# Side-chain replacements in a minibinder against a bacterial YdhG-like domain-containing protein

Target, a YdhG-like domain-containing protein: MTSSPLPDIVVPAYDKYPAAIREKLLNLREMILDTAASIPAVGPIEEALKWGQPSFLTAKSKSGTTIRIDQVRENQGQYALYVHCQTNLLDQFRELYPTEFTYSGNRAILFNEKDNLATHALQHCISLALTYHLKKKQL

Starting binder, 71 residues: DRRVERAWNRLMDLAEIAEEEAPSDPEMPRRVAGVDEIYRAGGREAERLLRRRYRELRRLLREYRRRRAAQ

The two are predicted to dock like this:
């Protein structure tokens, strides 16, 4: 799979991460973009920084809710994928994947840089976030 | 520590709400400017500053809602 180029606006955030964490976050980025590309209703993803965090918006289609990724406080070897706290997404994730991920609050899936990812489960969680509002658009 | 994480997550939750509700407001984004540096610094001072930013943003959102209701 060819890597998608990093937009200039997000480069400074990725440059600030420790190298091992940056590689993991770039992998998450590719997974988010690949998942979006596999779902035509999602359309193009807008990448931006929100509060210093690389963020992924369905700005044109408005099919989903914003996904954000970031390091969890430096020097802990953790990184995270965040969804909007007012959604029920984490409740859905816990129901579907009770043992595959570590969850925090109503917004975070936590990862350790040393762990392998449950790739299929994570892709499914990403797809649920990217299509979160499609249920609301149906009549 | 866990207090800083909680204050950060509460602020981020409110910031997302404010962005969705008042996307054109220029002052609310200013209240969350630079908070990622506060969060990364950590400690009791970070918790205090993040909680203060939360209260300031909440006030701005309430004021926005009042102005909208008056129109």
């Amino acid at each position: 799979m060819t890597s998608s180029p990093l937009p200039d606006i997000v480069v400074p955030a990725y440059d600030k991460y420790p190298a091992a964490i940056r590689e993991k976050l770039l992998n998450l980025r590719e997974m988010i973009l690949d998942t979006a590309a596999s779902i035509p209703a999602v359309g193009p993803i807008e990448e931006a920084l929100k509060w210093g965090q690389p963020s992924f918006l369905t700005a044109k289609s408005k099919s989903g809710t914003t996904i954000r990724i970031d390091q969890v406080r430096e020097n802990q070897g953790q990184y995270a994928l965040y969804v909007h706290c007012q959604t029920n997404l984490l409740d859905q994730f816990r129901e579907l994947y009770p043992t595959e991920f570590t969850y925090s609050g109503n917004r975070a899936i936590l990862f350790n840089e040393k762990d392998n990812l449950a790739t299929h489960a994570l892709q499914h969680c990403i797809s649920l976030a990217l299509t979160y509002h499609l249920k609301k658009k149906q009549l | 520590d866990r207090r800083v994480e909680r204050a950060w997550n509460r602020l981020m939750d409110l910031a997302e709400i404010a962005e969705e509700e008042a996307p054109s407001d220029p002052e609310m984004p200013r209240r969350v400017a630079g908070v990622d540096e506060i969060y990364r610094a950590g400690g009791r001072e970070a918790e205090r500053l993040l909680r203060r930013r939360y209260r300031e943003l909440r006030r701005l959102l309430r004021e926005y809602r009042r102005r909208r209701a008056a129109q």

The site on the target comprises strand residues Lys50, Gln53, Arg68, Asp70, Gln71, Tyr82 and Arg107, loop residues Trp51, Gly52, Val72 to Glu74 and Val83 to Gln86, and the helical Lys16. The binder meets it mainly through helices 1 and 3. All structures and binding changes described here are computational predictions, not experimental observations. Each mutant is made from, and compared with, the best design so far, called the template.

## 1. p.Glu16Thr

The modeled complex suggests that p.Glu16Thr loosens binding relative to the template. Binder Glu16, in helix 1, lies against target Trp51 and His84 and forms a salt bridge with Arg68. The mutant cannot be placed reliably on the target. Threonine is shorter and uncharged, so it probably cannot reproduce these interactions. The starting design remains the template.

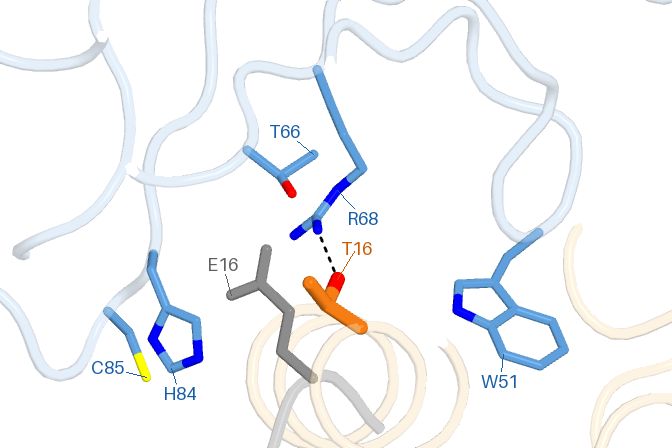
Position of p.Glu16Thr near target Trp51, Arg68 and His84, with the old side chain gray, the new one orange and target residues blue. In every panel, a dashed line is a polar contact in that particular model; a bond that most other predictions lack is treated as absent in the text.

## 2. p.Asp25Pro

The binder bearing p.Asp25Pro is predicted to engage the target less tightly than the template does. Binder Asp25 sits in a loop and has no persistent target contact, so contacts do not explain the result. The mutant's placement is uncertain, perhaps because proline restricts the loop backbone and disturbs the arrangement of the helices. It is not retained.

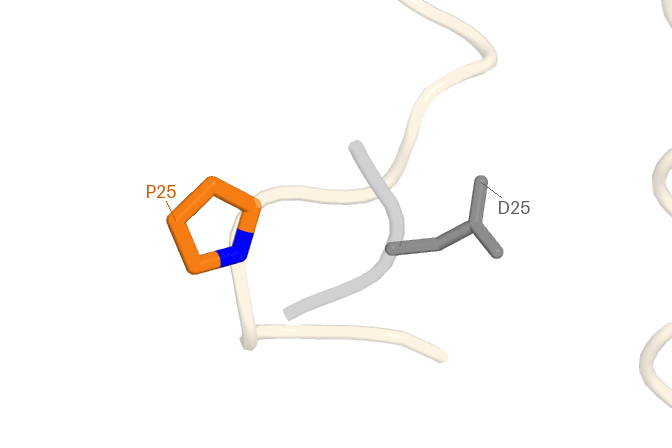
The p.Asp25Pro mutant laid onto the template's pose, with no target residue close enough to draw.

## 3. p.Asp1Ser/p.Glu5Asp

Consider p.Asp1Ser/p.Glu5Asp: relative to the template, predicted affinity is lowered. Binder Asp1, at the N terminus, only grazes target Arg73, while Glu5 in helix 1 brushes Val72 and Arg73. No dependable binding mode emerges for the mutant. Aspartate has less reach and suits a helix less well than glutamate, but neither replacement is isolated here. Both are dropped.

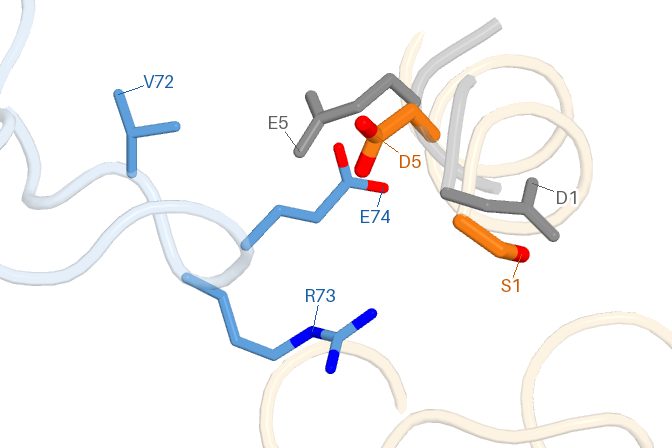
The p.Asp1Ser/p.Glu5Asp replacements beside target Val72, Arg73 and Glu74.

## 4. p.Glu16Arg/p.Arg40Asn

Per the model, p.Glu16Arg/p.Arg40Asn probably leaves affinity about unchanged. The binder does, however, adopt a different pose. Its Arg16 only skims target His84 and Gln86, without the Trp51 contact and Arg68 salt bridge of glutamate. In helix 3, binder Asn40 trades arginine's salt bridge to target Asp70 for contact with Ser104 and hydrogen bonds to Ser104 and the Gly105 backbone. These may offset the losses, but the template stays.

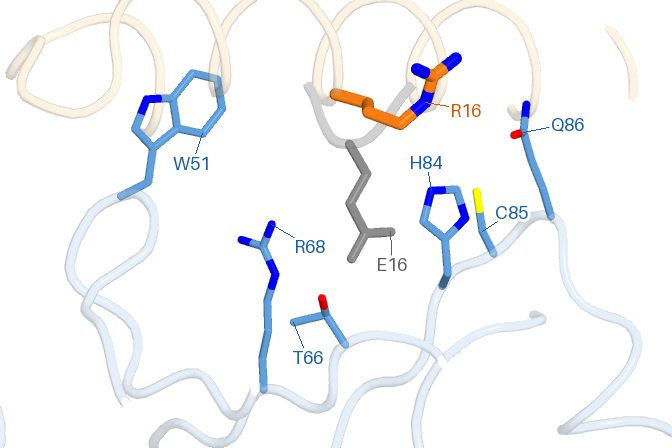
The p.Glu16Arg replacement with target Trp51, Arg68, His84 and Gln86.

## 5. p.Arg2Ala/p.Glu20Pro

Introducing p.Arg2Ala/p.Glu20Pro is expected to lower affinity for the target. Both positions lie in binder helix 1, where Arg2 has no lasting target contact and Glu20 hydrogen-bonds to target His84. The mutant has no well-defined position on the target. Proline cannot make that bond and tends to distort helices, a plausible cause, although the alanine may contribute. Neither is kept.

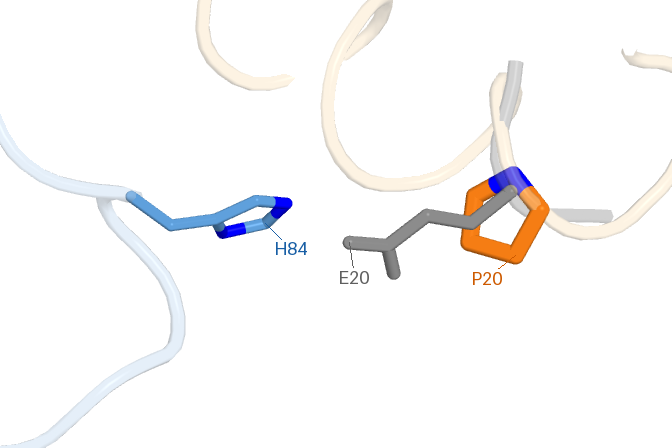
The p.Glu20Pro replacement near target His84, with the mutant laid onto the template's pose.

## 6. p.Asp1Ser/p.Glu20Val

With p.Asp1Ser/p.Glu20Val, predicted binding goes up. Binder residue 1 remains marginal, now grazing target Glu74 instead of Arg73. Binder Val20 rests against target His84, replacing a hydrogen bond with nonpolar contact. Nearby, the binder gains a hydrogen bond from its Glu16 backbone to His84 and a salt bridge from Glu19 to target Arg68. Helix 1 may be better seated, though neither replacement can be credited alone. This mutant becomes the template.

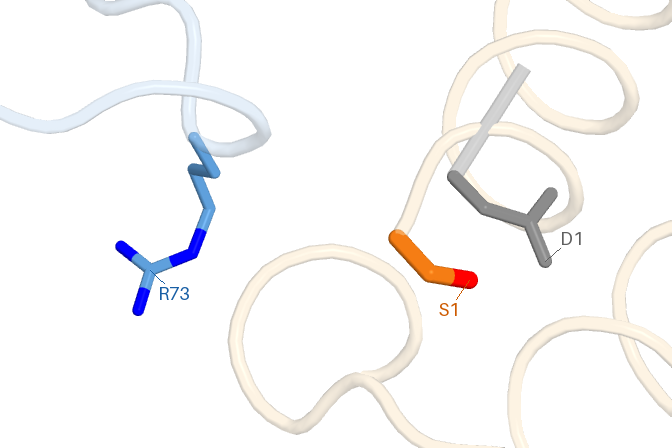
The p.Asp1Ser replacement beside target Arg73.

## 7. p.Val32Ile

The modeled complex suggests that p.Val32Ile tightens binding relative to the template. Binder position 32, in helix 2, contacts target Trp51 before and after the change. Isoleucine keeps valine's branched, hydrophobic character and adds a carbon, which may fill the space beside the indole ring more completely. The replacement is carried forward into the template.

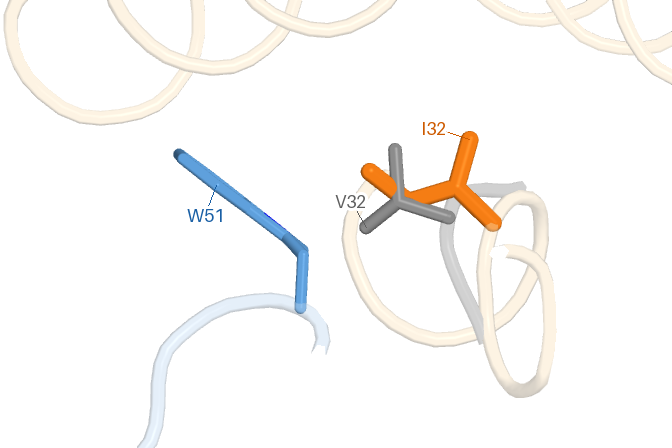
The p.Val32Ile replacement next to target Trp51.

## 8. p.Glu5Gln

The binder bearing p.Glu5Gln is predicted to hold the target less tightly than the template does. Binder Glu5 now lies against target Val72 and Glu74 and hydrogen-bonds to the Glu74 backbone. Glutamine preserves the Glu74 interactions but loses Val72. Since the side chains are similar in size, the carboxylate itself may matter, perhaps as an acceptor for the backbone amide. Glu5 stays.

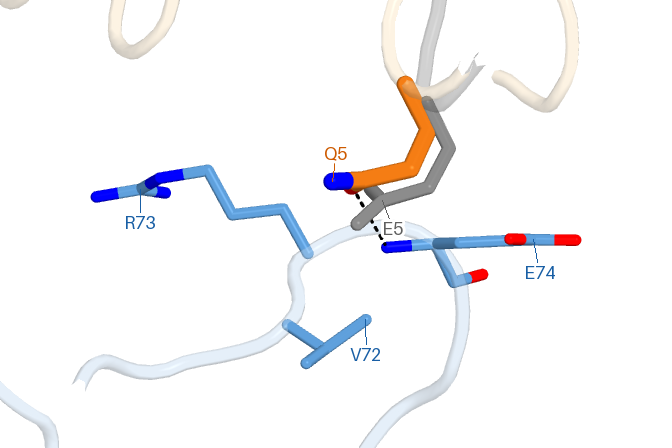
The p.Glu5Gln replacement with target Val72, Arg73 and Glu74.

## 9. p.Arg40Ser

Consider p.Arg40Ser: computed affinity is greatly lowered relative to the template. Binder Arg40 lies along target Arg73, close to the positive charges of both that residue and Lys16. Serine removes the like-charge pairing, yet the mutant cannot be positioned with confidence. In this pose, the contact offered by a long side chain appears to outweigh any repulsion. Arg40 is retained.

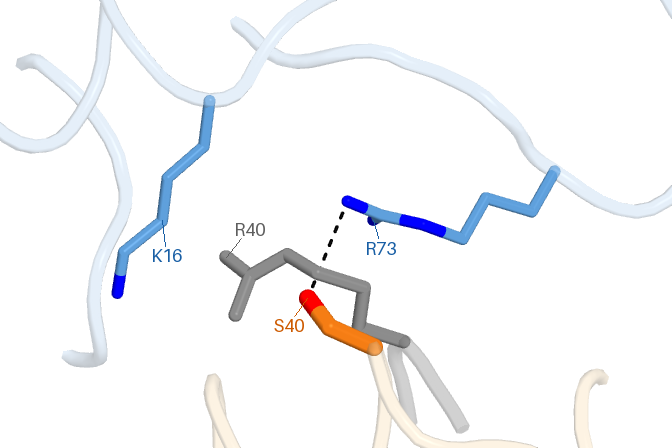
The p.Arg40Ser replacement near target Lys16 and Arg73.

## 10. p.Asp36Ala

Per the model, p.Asp36Ala probably lowers affinity sharply. Binder Asp36, in helix 3, fits against the target loop at Trp51 and Gly52. With alanine, the model settles on no reliable complex. Although this aspartate forms no salt bridge with the target, its shape and polarity may suit the exposed backbone around the glycine. The template is unchanged.

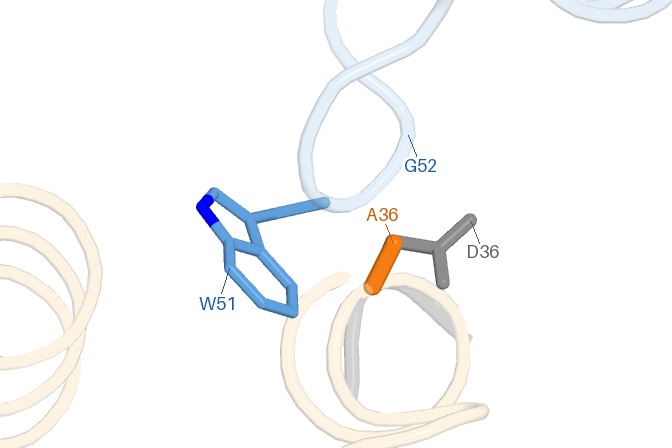
The p.Asp36Ala replacement beside target Trp51 and Gly52.

## 11. p.Arg2Tyr/p.Ile17Asp

The pair p.Arg2Tyr/p.Ile17Asp is expected to lower affinity substantially. In the template, binder Arg2 touches target Glu74 and forms a salt bridge with it, while Ile17, further along helix 1, covers target Cys85 and Gln86. The mutant's binding mode is unresolved. Tyrosine cannot make the salt bridge, and aspartate puts charge in place of hydrophobic surface, so either could be responsible. Both are discarded.

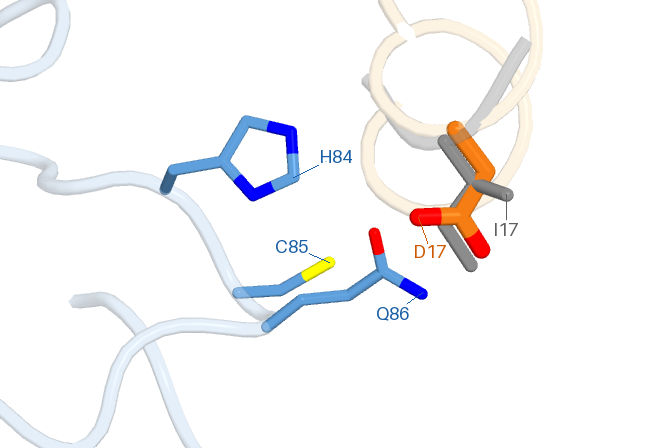
The p.Ile17Asp replacement near target His84, Cys85 and Gln86, with the mutant laid onto the template's pose.

## 12. p.Tyr39Asp

With p.Tyr39Asp, predicted binding goes down steeply. Binder Tyr39, in helix 3, rests on target Arg73 and hydrogen-bonds to its backbone. The mutant yields no trustworthy pose. An acid might seem a natural partner for arginine, but aspartate probably lacks both the reach and the broad surface of the phenol ring. Tyr39 remains.

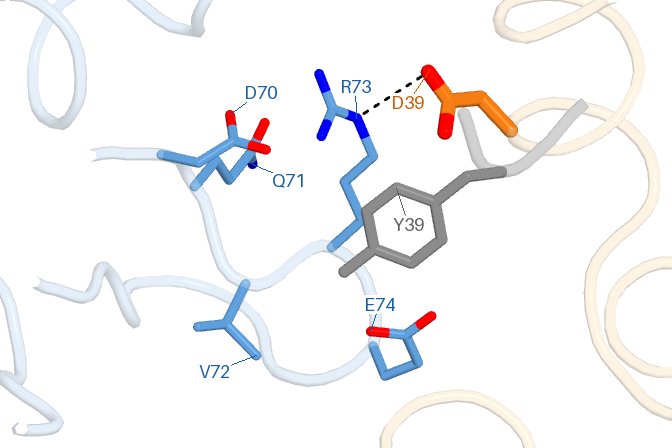
The p.Tyr39Asp replacement beside target residues Asp70 to Glu74.

## 13. p.Glu16Asp/p.Glu37Arg

The modeled complex suggests that p.Glu16Asp/p.Glu37Arg weakens binding relative to the template. Binder Asp16 keeps glutamate's interactions with target Arg68 and His84 but loses the Trp51 contact, the Arg107 salt bridge and the hydrogen bond to the Cys85 backbone. In helix 3, charge reversal at binder position 37 removes a salt bridge to target Lys16.

The backbones of binder Tyr39 and Arg40 gain hydrogen bonds to target Arg73, while the Arg40 side chain leaves it. These gains apparently do not compensate, and the loss cannot be assigned to either replacement. Neither is adopted.

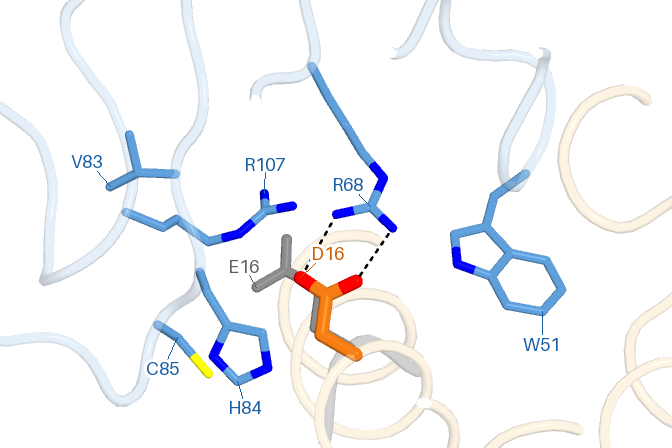
The p.Glu16Asp replacement among target Trp51, Arg68, His84, Cys85 and Arg107.

## 14. p.Arg2Asn/p.Arg40Tyr

The binder bearing p.Arg2Asn/p.Arg40Tyr is modeled as engaging the target less tightly than the template does. Binder Asn2 loses the salt bridge to target Glu74 and scarcely reaches it, and binder Glu5 loses its hydrogen bond to the Glu74 backbone. Binder Tyr40 contacts target Gln71 and Arg73, hydrogen-bonding to Asp70 and, through its backbone, to Arg73. A looser start to helix 1 may outweigh these additions, but the effects are not separated. The template stands.

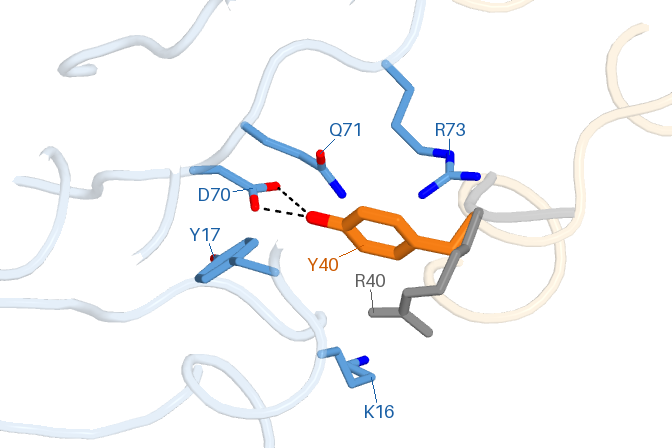
The p.Arg40Tyr replacement with target Lys16, Asp70, Gln71 and Arg73.

## 15. p.Glu5Ala

Consider p.Glu5Ala: against the template, predicted affinity is markedly lowered. A methyl group cannot make the hydrogen bond from binder Glu5 to the target Glu74 backbone, and offers little surface to Val72. The mutant's location on the target is uncertain. As glutamine keeps that bond and costs less, both reach and hydrogen bonding seem important here. Glu5 is kept.

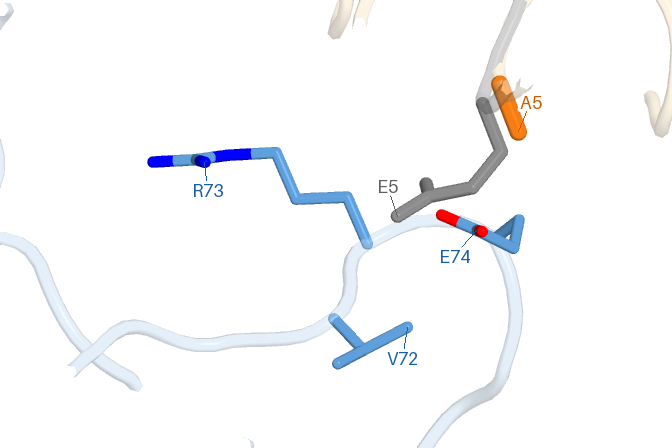
The p.Glu5Ala replacement near target Val72, Arg73 and Glu74.

## 16. p.Asp13Thr

Per the model, p.Asp13Thr probably boosts affinity for the target. Binder Thr13, in helix 1, keeps aspartate's contact with target Cys85 but gives up its salt bridge to Arg107. Binder Glu16 also loses its salt bridge to target Arg68. The contacts alone therefore do not explain the gain. Threonine may be easier to bury beside the cysteine, or may relieve crowding of negative charge near binder Glu16. This mutant becomes the template.

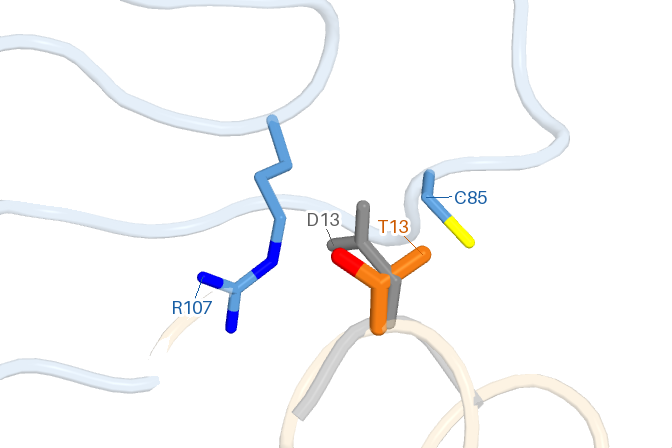
The p.Asp13Thr replacement beside target Cys85 and Arg107.

## 17. p.Arg40Tyr

On its own, p.Arg40Tyr is expected to reduce affinity for the target. Binder Arg40 now touches both target Lys16 and Arg73 despite their shared charge. Tyrosine keeps only the Arg73 contact, and the hydrogen bonds it made in mutant 14 are absent. The rigid ring may span this surface less well than flexible arginine, though it costs less than serine did on an earlier template. Arg40 stays.

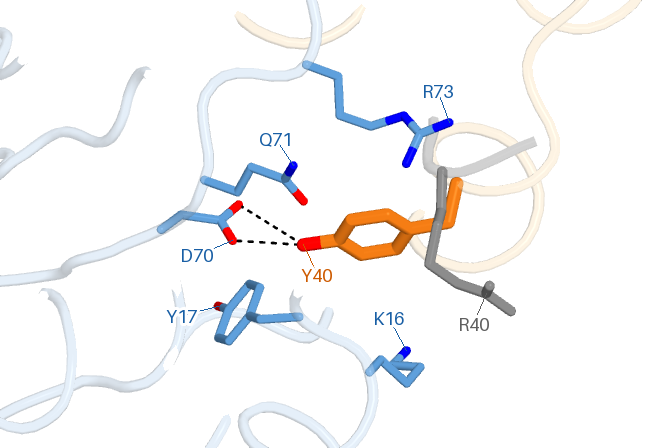
The p.Arg40Tyr replacement near target Lys16, Tyr17, Asp70 and Arg73.

## 18. p.Glu19Ser

With p.Glu19Ser, computed binding goes down considerably. Binder Glu19, in helix 1, lies against target Lys50 and Trp51 and forms salt bridges with Lys50 and Arg68. Serine still touches Trp51 and hydrogen-bonds to Arg68, but the Lys50 contact and the charge pairing vanish, and the binder shifts to another pose. The long acidic side chain probably anchors the helix at this basic patch. The replacement is dropped.

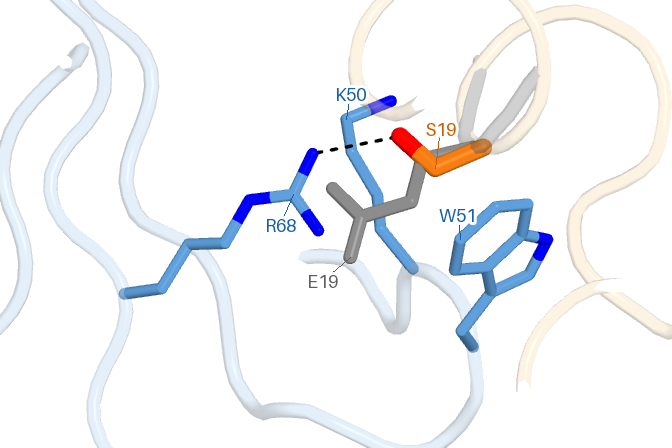
The p.Glu19Ser replacement with target Lys50, Trp51 and Arg68, the template binder being laid onto the new pose.

## 19. p.Asp36Thr

The modeled complex suggests that p.Asp36Thr greatly loosens binding relative to the template. Binder Thr36 hydrogen-bonds to the backbone of target Trp51 but loses aspartate's close fit against Trp51 and Gly52. Binder Arg40 also loses contact with target Lys16. Together with the alanine result, this implies that aspartate's shape or charge helps to position helix 3. Asp36 is retained.

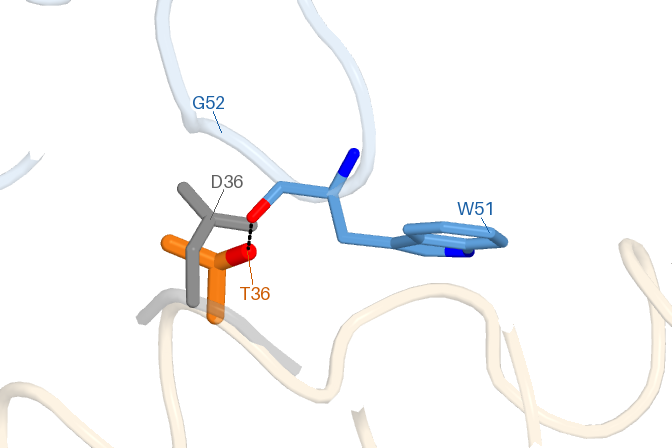
The p.Asp36Thr replacement next to target Trp51 and Gly52.

## The final design and what the target favors

The best design overall is mutant 16, which carries p.Asp1Ser/p.Asp13Thr/p.Glu20Val/p.Val32Ile. It is predicted to bind far better than the starting binder, with a confidently modeled interface.

Final binder: SRRVERAWNRLMTLAEIAEVEAPSDPEMPRRIAGVDEIYRAGGREAERLLRRRYRELRRLLREYRRRRAAQ

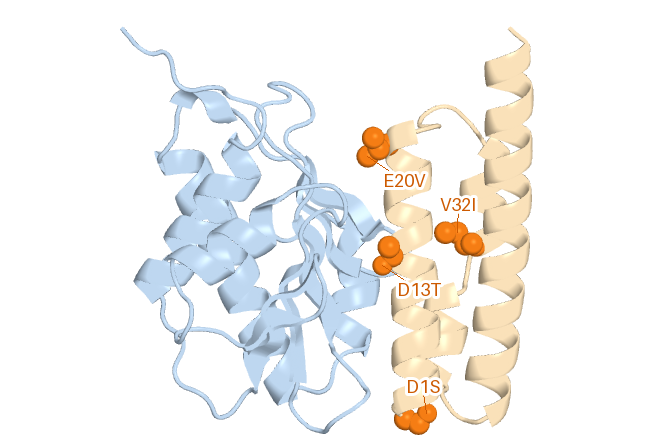
The whole final complex, with the target pale blue, the binder pale orange and side chains that differ from the start shown as orange spheres.

The predictions favor close enclosure of target Trp51 by binder Met12, Ala15, Glu16, Glu19, Ile32 and Asp36, with isoleucine preferred to valine at 32 and aspartate to alanine or threonine at 36. Along target His84 to Gln86, they favor uncharged, branched side chains: binder Thr13, Ile17 and Val20, although only Thr13 is tested alone. Long acidic side chains suit the neighboring basic residues, with binder Glu16 pairing with target Arg107 and binder Glu19 with target Lys50 and Arg68.

At the target's Val72 to Glu74 loop, the predictions favor glutamate at binder position 5, tyrosine at 39 and arginine at 40, with binder Arg2 adding contact. They disfavor shortening the side chains at binder positions 5, 16, 19, 39 and 40 in this pose, and both proline-containing mutants fare worse. Charge pairing alone is a poor guide: predicted binding improves when binder Asp13 gives up its salt bridge, and declines when binder Arg40 alone is replaced with a neutral residue beside the target's positive charges.